The target was a bacterial DUF4160 domain-containing protein, or possibly one domain of it: MAKSAKQNRVRGYRFFFFSREGHEPRHIHVEQAERYAKFWLDSIELVEARGFRGSELRELYSIIEEHRDKFIVAWNEHFGQ

The starting design was an 83-residue minibinder: SRERRRRRLLRVIREFRWERRGGKVYFKVGGRRFVADEDSDEAFFVKEFALAAARALEGDEQAYRAARVLLELLLEEVRRRFQ

Structure prediction before any mutation:
Amino acid sequence: MAKSAKQNRVRGYRFFFFSREGHEPRHIHVEQAERYAKFWLDSIELVEARGFRGSELRELYSIIEEHRDKFIVAWNEHFGQ
Amino acid sequence: SRERRRRRLLRVIREFRWERRGGKVYFKVGGRRFVADEDSDEAFFVKEFALAAARALEGDEQAYRAARVLLELLLEEVRRRFQ
Repeated sequence: MAKSAKQNRVRGYRFFFFSREGHEPRHIHVEQAERYAKFWLDSIELVEARGFRGSELRELYSIIEEHRDKFIVAWNEHFGQ
Repeated sequence: SRERRRRRLLRVIREFRWERRGGKVYFKVGGRRFVADEDSDEAFFVKEFALAAARALEGDEQAYRAARVLLELLLEEVRRRFQ
């Protein structure tokens, strides 16, 4: 079972990585209650969504765009070392 | 089958048309024409879908996955707004 390795909370959303190594492009998971989303970080593309409304997802795009470089640095520190 | 569903999505992607004009976004999906304000959620997802779709047509499998999700979301938003 994968556990989160790094977390940030922004506007009530939890952004995190799983602790195991991934073979996928750089990505970030987003969670709020039972709602879930997954974005590729390099292109900021939504690739999985469950429970979020469109306006909430649009807000997530904005947050990820704002924090993209920090999330990529965190990814590289966790997986690329 | 998965291959049949993939061919259908790729057809939707190839046929998708949109434009921005006068503060509005015009788009066609499922044989129907729609208009949305440029600052609406629908317009946002139209633009995101179009970007992913272009890359999917060039063979980018990750973009294809994104395009599929974005189309589903766009159709849901259209259903809620335009009935």

The site spanned a helical stretch of the target (G54, S55, L57, R58 and Y61), strand residues (K38, W40 and E45 through A49) and loop residues (E24, P25, S43 and R53). The binder's second helix laid D41, F44, F45 and E48 against the helical stretch, and its R55 reached target E45. Its third helix ran from target P25 and W40, along the strand, to L57 and G54.

Every structure, gain, loss and neutral effect described here was a computational estimate, not a measurement. Each round mutated the best binder so far, called the parent.

## Round 1: F45→Y

Binder F45, in the second helix, rested against target G54 and L57. Our model suggested that F45→Y hindered recognition of the target, and the parent was kept.

The tyrosine hydrogen-bonded to the backbone of target G54 but no longer touched L57. Binder D39 and D41 lost their bonds to target R58, and binder E48 left target Y61. Making room for the hydroxyl probably disturbed more than the new bond repaid.

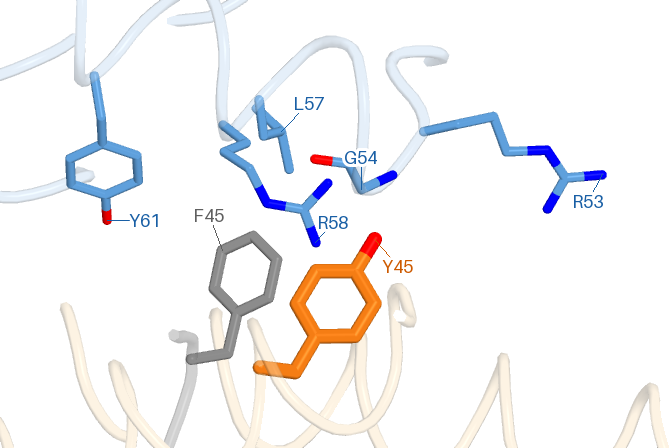
F45→Y, with the old side chain in gray, the new one in orange, and target R53, G54, L57, R58 and Y61 in blue. Each close-up shows one of several predicted models, with close polar atoms joined by dashes; the discussion ignores those that don't recur across predictions.

## Round 2: D39→R

Binder D39, in the loop before the second helix, made a backbone hydrogen bond to target R58. When D39→R was introduced, the predicted complex was about as tight as before, so the mutation was not retained.

The backbone bond survived, and binder R65 picked up contact with target W40. A contact made through the main chain can be indifferent to the side chain, which may explain why even a charge reversal mattered so little.

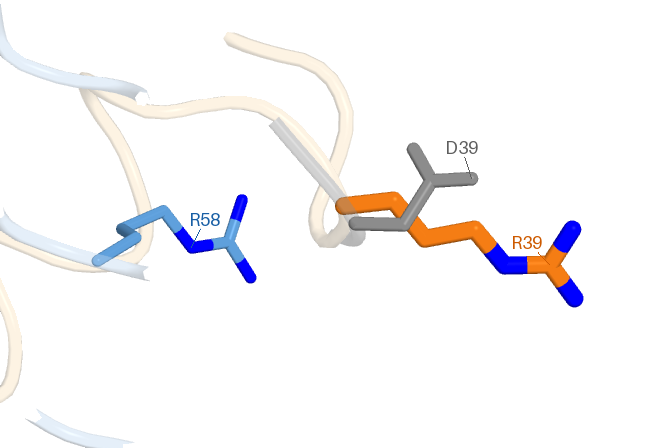
D39→R on the binder, shown with target R58.

## Round 3: R55→F

Binder R55, in the second helix, formed a salt bridge with target E45. Carrying R55→F, the binder was predicted to interact far more weakly than the parent, which stayed in place.

The variant could not be placed reliably on the target, leaving no new contacts to read. Phenylalanine offers bulk but no charge, so loss of the salt bridge was the likely cause.

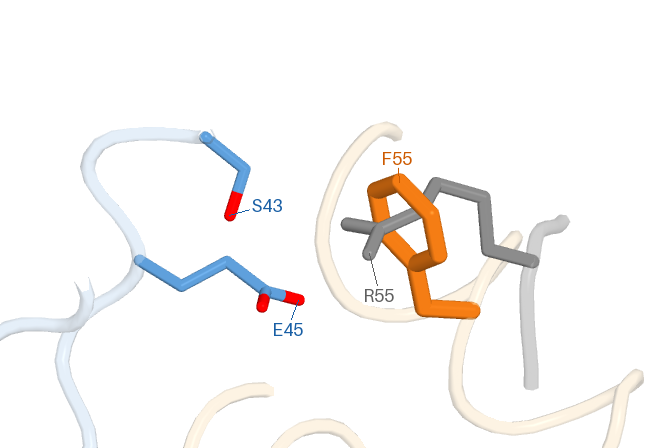
R55→F on the binder, shown with target S43 and E45.

## Round 4: R55→I/L73→E

In the parent, R55 paired with target E45, while L73 in the third helix lay against target L57. Were the binder to take on R55→I/L73→E, the expected result would be a large loss of binding. Neither mutation was kept.

No dependable arrangement of the complex emerged. Isoleucine could not form the salt bridge, and glutamate brought a charge to a hydrophobic contact, but their effects could not be separated.

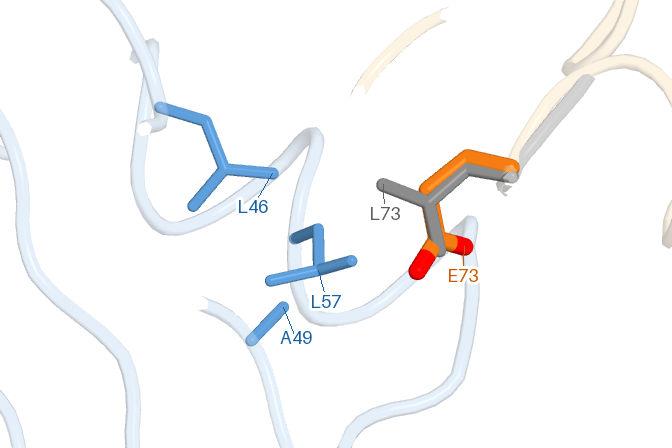
L73→E, with the variant laid onto the parent's pose beside target L46, A49 and L57.

## Round 5: R55→N

This mutation put a small polar amide in place of the binder arginine that paired with target E45. With R55→N present, the binder's modelled hold on the target loosened greatly, and the parent stood.

The binder's position was again uncertain. Polarity alone apparently could not replace arginine, perhaps because asparagine lacks both its reach and its positive charge.

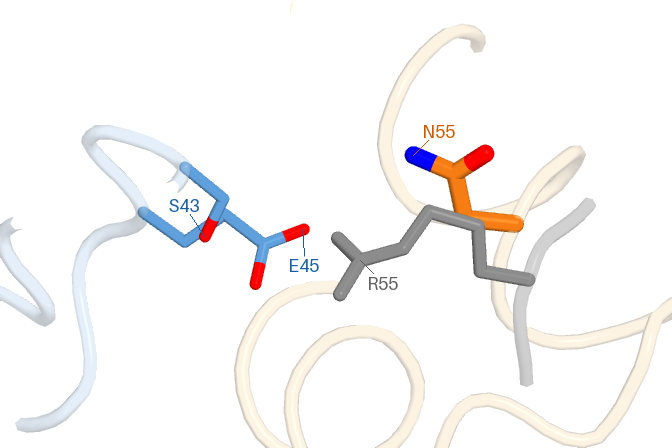
R55→N on the binder, shown with target S43 and E45.

## Round 6: A66→S

Binder A66, in the third helix, sat against target E45. Our model suggested that A66→S enhanced recognition of the target, and this variant became the parent.

Serine kept that contact and added a hydrogen bond to the backbone of target L46, while binder R65 settled against target W40. An exposed strand can offer unpaired backbone groups, and the hydroxyl probably satisfied one with very little added bulk.

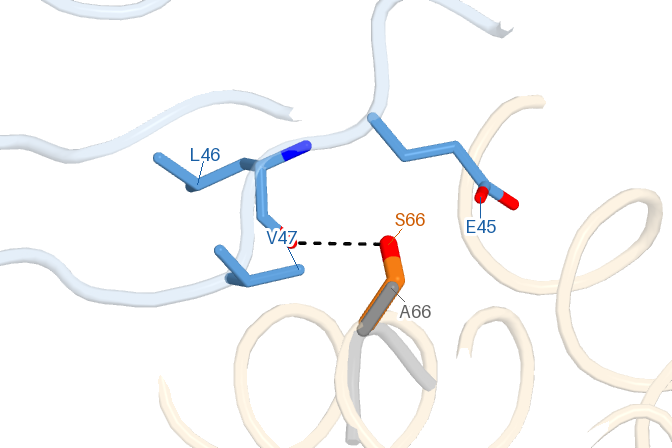
A66→S on the binder, shown with target E45, L46 and V47.

## Round 7: E48→Q

Binder E48, in the second helix, leaned on target Y61. When E48→Q was introduced, the computed complex was tighter, and the mutation was carried forward.

Glutamine touched the same tyrosine, so the contacts did not explain the gain. One possibility is that a neutral amide costs less than a carboxylate to shield from water beside an aromatic ring.

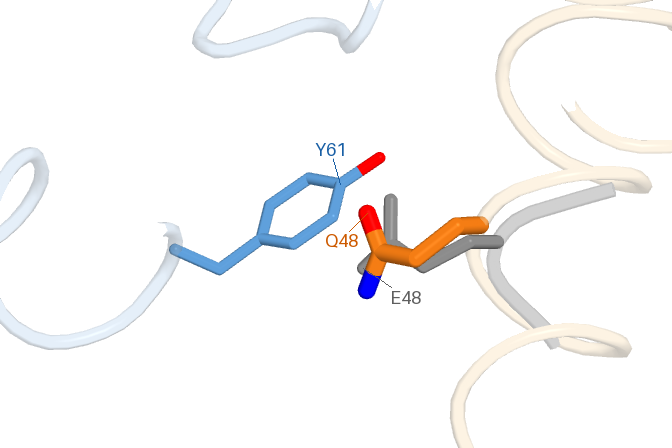
E48→Q on the binder, shown with target Y61.

## Round 8: S66→N

Binder S66 touched target E45 and hydrogen-bonded to the backbone of target L46. Carrying S66→N, the binder formed a predicted interaction far weaker than the parent's, so serine stayed.

Asparagine preserved the backbone bond but lay against target V47 instead of E45. Binder Q62 lost its contact with target P25 and its backbone bond to W40. Binder R65 lost a salt bridge to target E24, and binder R80 came near the similarly charged target R53. The larger side chain seemed to keep its own bond at the price of displacing the third helix.

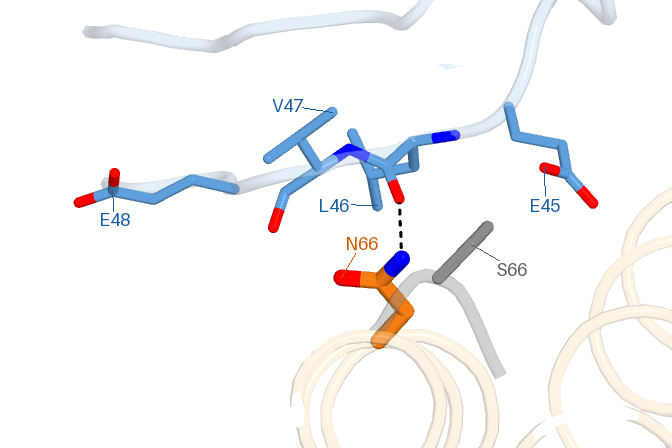
S66→N on the binder, shown with target E45, L46, V47 and E48.

## Round 9: R55→F/L70→Q

Binder R55 paired with target E45, and binder L70, in the third helix, made hydrophobic contact with target L46. Were the binder to adopt R55→F/L70→Q, the predicted result would be a severe loss of binding. The pair was dropped.

The model gave no trustworthy placement. R55→F had done comparable damage alone, so this round said little about glutamine at position 70.

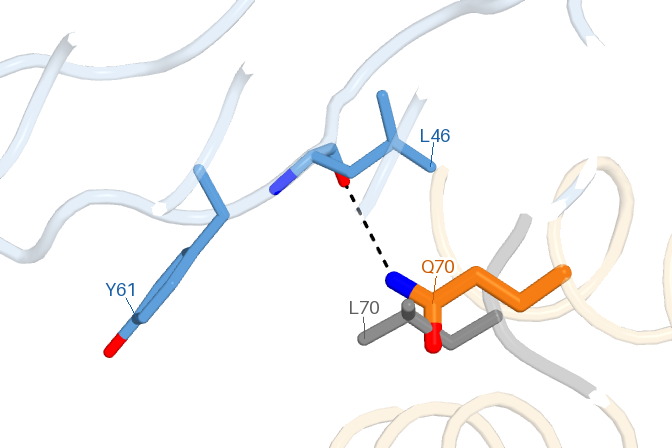
L70→Q on the binder, shown with target L46 and Y61.

## Round 10: Q62→P

Binder Q62, near the start of the third helix, touched target P25 and W40 and made a backbone hydrogen bond to W40. Provided Q62→P was present, the binder's hold was predicted to tighten, and the variant became the parent.

Proline made the same contacts, so these alone did not account for the gain. It is often well tolerated in a helix's first turn, and its rigid ring may have steadied the backbone while presenting a nonpolar face to the target's rings.

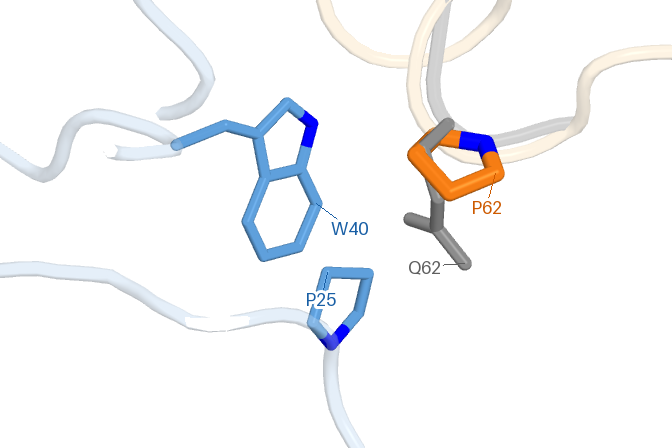
Q62→P on the binder, shown with target P25 and W40.

## Round 11: F27→L

Binder F27, in the second strand, had no lasting contact with the target. Our model suggested that F27→L left recognition essentially unaffected, and phenylalanine was retained.

Leucine also stayed clear of the target. Binder F45 gained contact with target Y61, without evident benefit. The result was consistent with a conservative swap away from the interface.

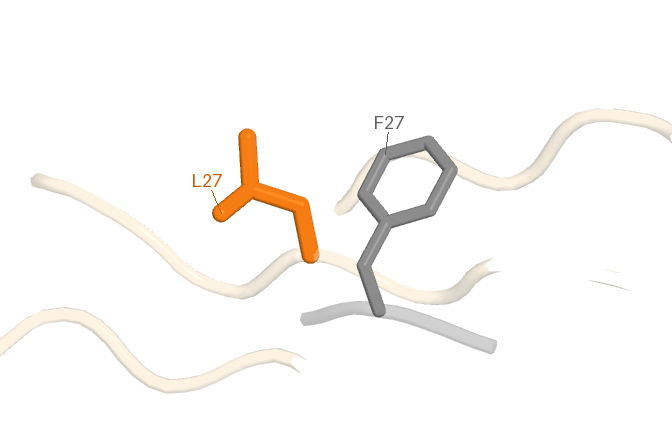
F27→L on the binder, with no target residue near enough to draw.

## Round 12: D41→I/L73→V

Binder D41, early in the second helix, touched target S55 and formed a salt bridge with R58, while binder L73 met target L57. When D41→I/L73→V was introduced, the modelled complex was tighter, and both mutations passed into the parent.

Isoleucine gave up the salt bridge but lay across target G54, S55 and R58, and valine still reached L57. Binder S66 gained a hydrogen bond to target W40, binder E77 bonded to the backbone of target G54, and binder V69 touched target E48. Binder S40 lost its backbone bond to target R58. Broader nonpolar packing at 41 or a closer fit at 73 could have helped, but neither mutation was tested alone.

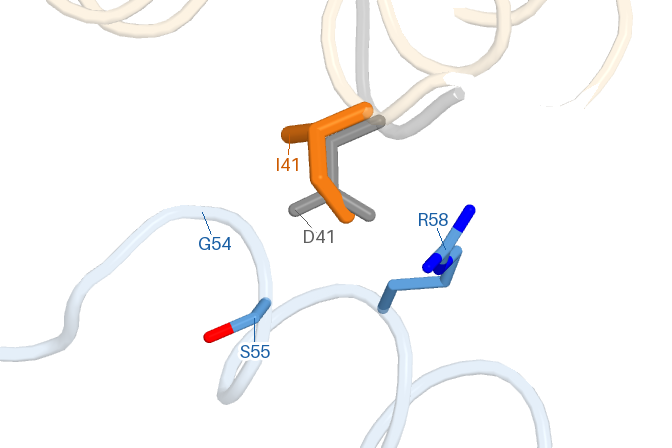
D41→I on the binder, shown with target G54, S55 and R58.

## Round 13: V73→R

Binder V73 rested on target L57. Carrying V73→R, the binder formed a computed interaction weaker than the parent's, and valine was kept.

Arginine still touched target L57 and added a hydrogen bond to the backbone of target F52. However, binder E77 lost its bond and packing with target G54, and binder R65 lost its salt bridge to target E24. A long, charged side chain probably fitted this hydrophobic spot poorly and unsettled its neighbours.

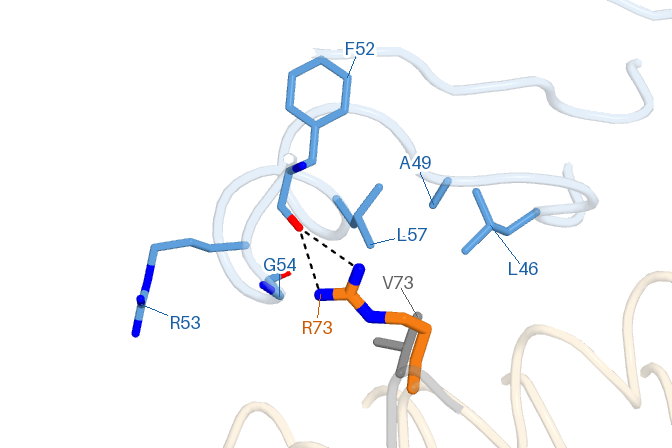
V73→R on the binder, shown with target L46, A49, F52, R53, G54 and L57.

## Round 14: P62→E/S66→A

Binder P62 lay against target P25 and W40, with a backbone bond to W40. Binder S66 touched target E45 and hydrogen-bonded to W40 and the L46 backbone. Were the binder to take on P62→E/S66→A, a loss of binding would be expected, so the parent remained.

Both new residues preserved the packing, but the hydrogen bonds at both positions disappeared. Removing the hydroxyl reversed the favorable change of round 6 and likely contributed, although the glutamate's share was unknown.

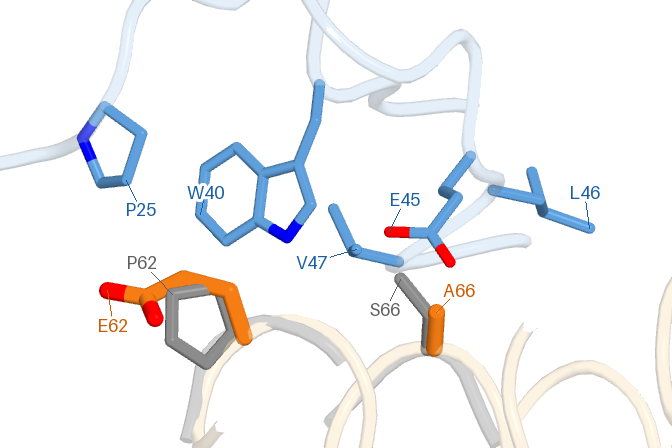
P62→E/S66→A on the binder, shown with target P25, W40, E45, L46 and V47.

## Round 15: R65→K

Binder R65, in the third helix, formed a salt bridge with target E24, lay over W40 and V47, and sat near the positive K38. With R65→K present, the binder's predicted hold stayed about the same, and the parent was unchanged.

Lysine only grazed target W40 and V47, the salt bridge was gone, and binder S66 lost its bond to target W40. Either these contacts were worth little, or reduced repulsion from target K38 offset their loss.

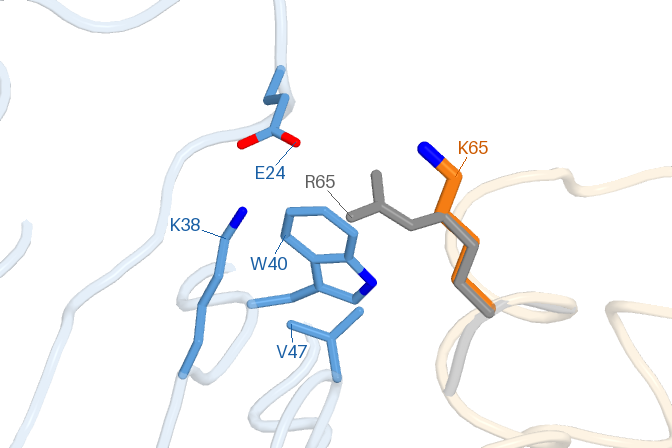
R65→K on the binder, shown with target E24, K38, W40 and V47.

## Round 16: S40→D

Binder S40, in the loop before the second helix, by now only brushed target R58. Our model suggested that S40→D made no appreciable difference to recognition, and it was not carried forward.

Aspartate made equally marginal contact and formed no salt bridge. An opposite charge nearby was apparently not enough without the geometry to pair it.

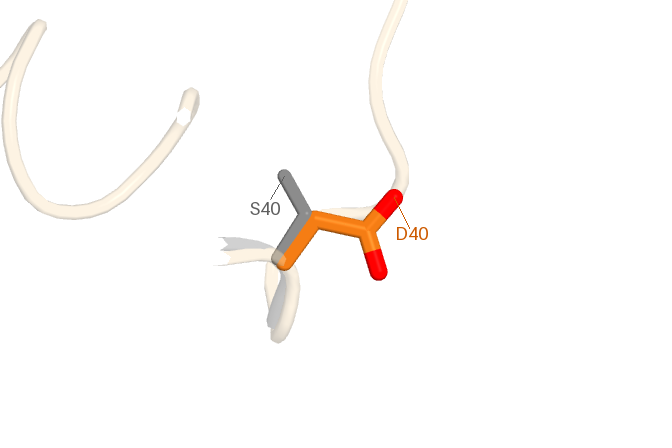
S40→D on the binder, with no target residue near enough to draw.

## Round 17: R65→N

This mutation shortened and neutralized binder R65, which paired with target E24 and covered W40 and V47. When R65→N was introduced, the predicted complex was weaker, so arginine stayed.

Asparagine made no persistent contact with the target. Binder P62 lost its contact with target P25 and its backbone bond to W40, and binder S66 lost its bond to W40 too. Lysine had shed the salt bridge and that serine bond without penalty, so the likelier cause was the disturbance around P62, which a long, positive side chain at 65 may have prevented.

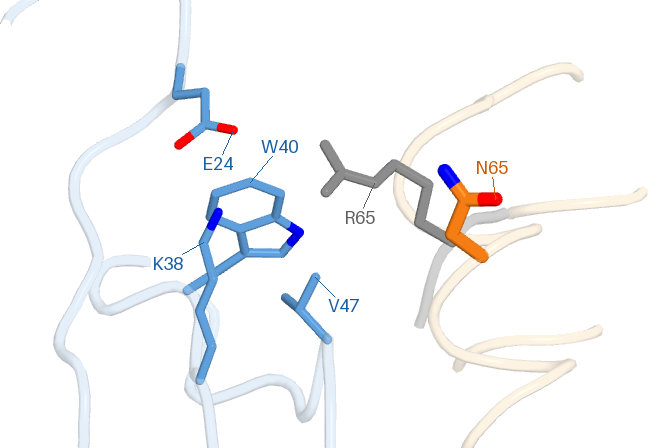
R65→N on the binder, shown with target E24, K38, W40 and V47.

## Round 18: I41→V/R55→A

Binder I41 covered target G54, S55 and R58, and binder R55 paired with target E45. Carrying I41→V/R55→A, the binder was modelled to interact far more weakly than the parent, and both mutations were discarded.

Like every other variant lacking R55, this one could not be positioned with confidence. That pattern implicated the missing arginine and left the effect of valine unresolved.

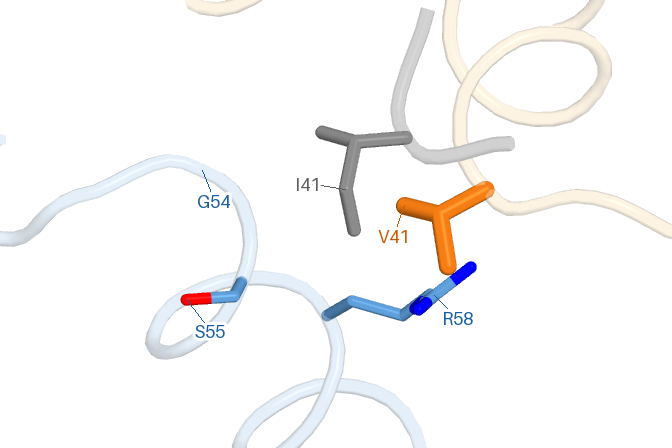
I41→V, with the variant laid onto the parent's pose beside target G54, S55 and R58.

## Round 19: L51→Y/S66→F

Binder L51, in the second helix, scarcely reached target E45. Binder S66 touched the same glutamate and bonded to target W40 and the L46 backbone. Were the binder to acquire L51→Y/S66→F, the computed result would be a large loss of binding, so the parent was kept.

Tyrosine found no stable contact. Phenylalanine pressed against target W40 and E45 without serine's hydrogen bonds, and binder P62 came away from target P25 and W40 altogether. A new salt bridge from binder E77 to target R53 did not compensate. Crowding at 66 would fit round 8, although the tyrosine could not be excluded as a cause.

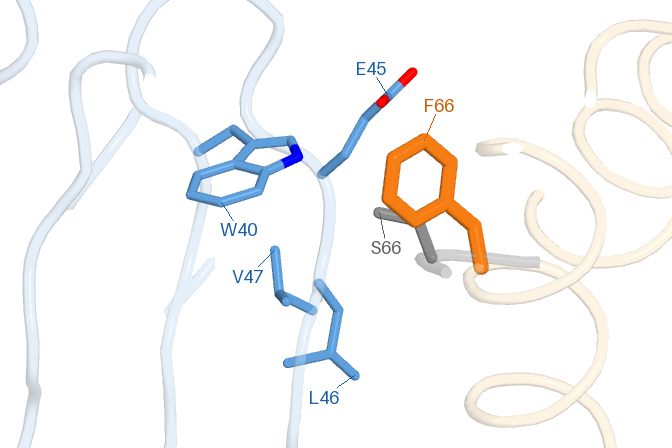
S66→F on the binder, shown with target W40, E45, L46 and V47.

## The final design and what the target favored

The best design emerged in round 12. It carried D41→I/E48→Q/Q62→P/A66→S/L73→V and was predicted to bind far better than the starting design, with a confidently modelled interface.

Its sequence was: SRERRRRRLLRVIREFRWERRGGKVYFKVGGRRFVADEDSIEAFFVKQFALAAARALEGDEPAYRSARVLLEVLLEEVRRRFQ

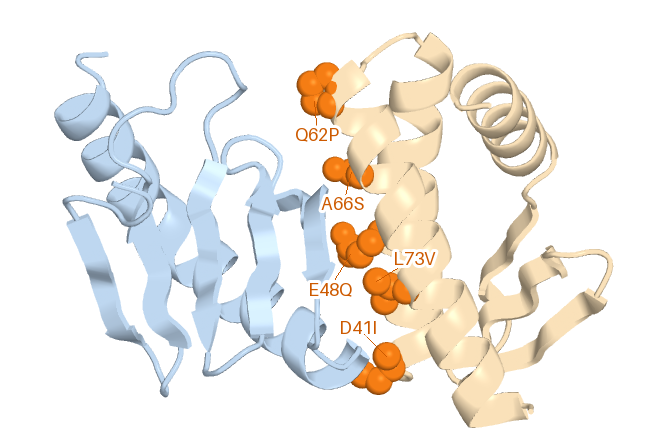
The final complex, with the target in pale blue, the binder in pale orange, and side chains that differ from the start as orange spheres.

Along the target's strands and nearby loop, the predictions favored arginine at binder position 55, opposite target E45, and a small hydrogen-bonding serine at 66, beside the target's L46 backbone. They also favored proline at binder position 62, against target P25 and W40, and a long, positive residue at 65, either arginine or lysine. Binder V69 and L70 supplied hydrophobic contact around target L46, though neither was varied alone.

Against the target's helix, the predictions preferred phenylalanine to tyrosine at binder position 45, and neutral glutamine to glutamate at 48. Nonpolar isoleucine at 41 and valine at 73 were favored as a pair. Binder F44 lay on target R58 and Y61, and binder E77 bonded to the backbone of target G54, both untested by mutation. The swaps tried at binder positions 27, 39 and 40 made little difference.

The predictions argued against replacing binder R55, enlarging residue 66, shortening 65 to asparagine or placing a charge at 73. They also disfavored new hydrogen bonds that came at the expense of the surrounding contacts.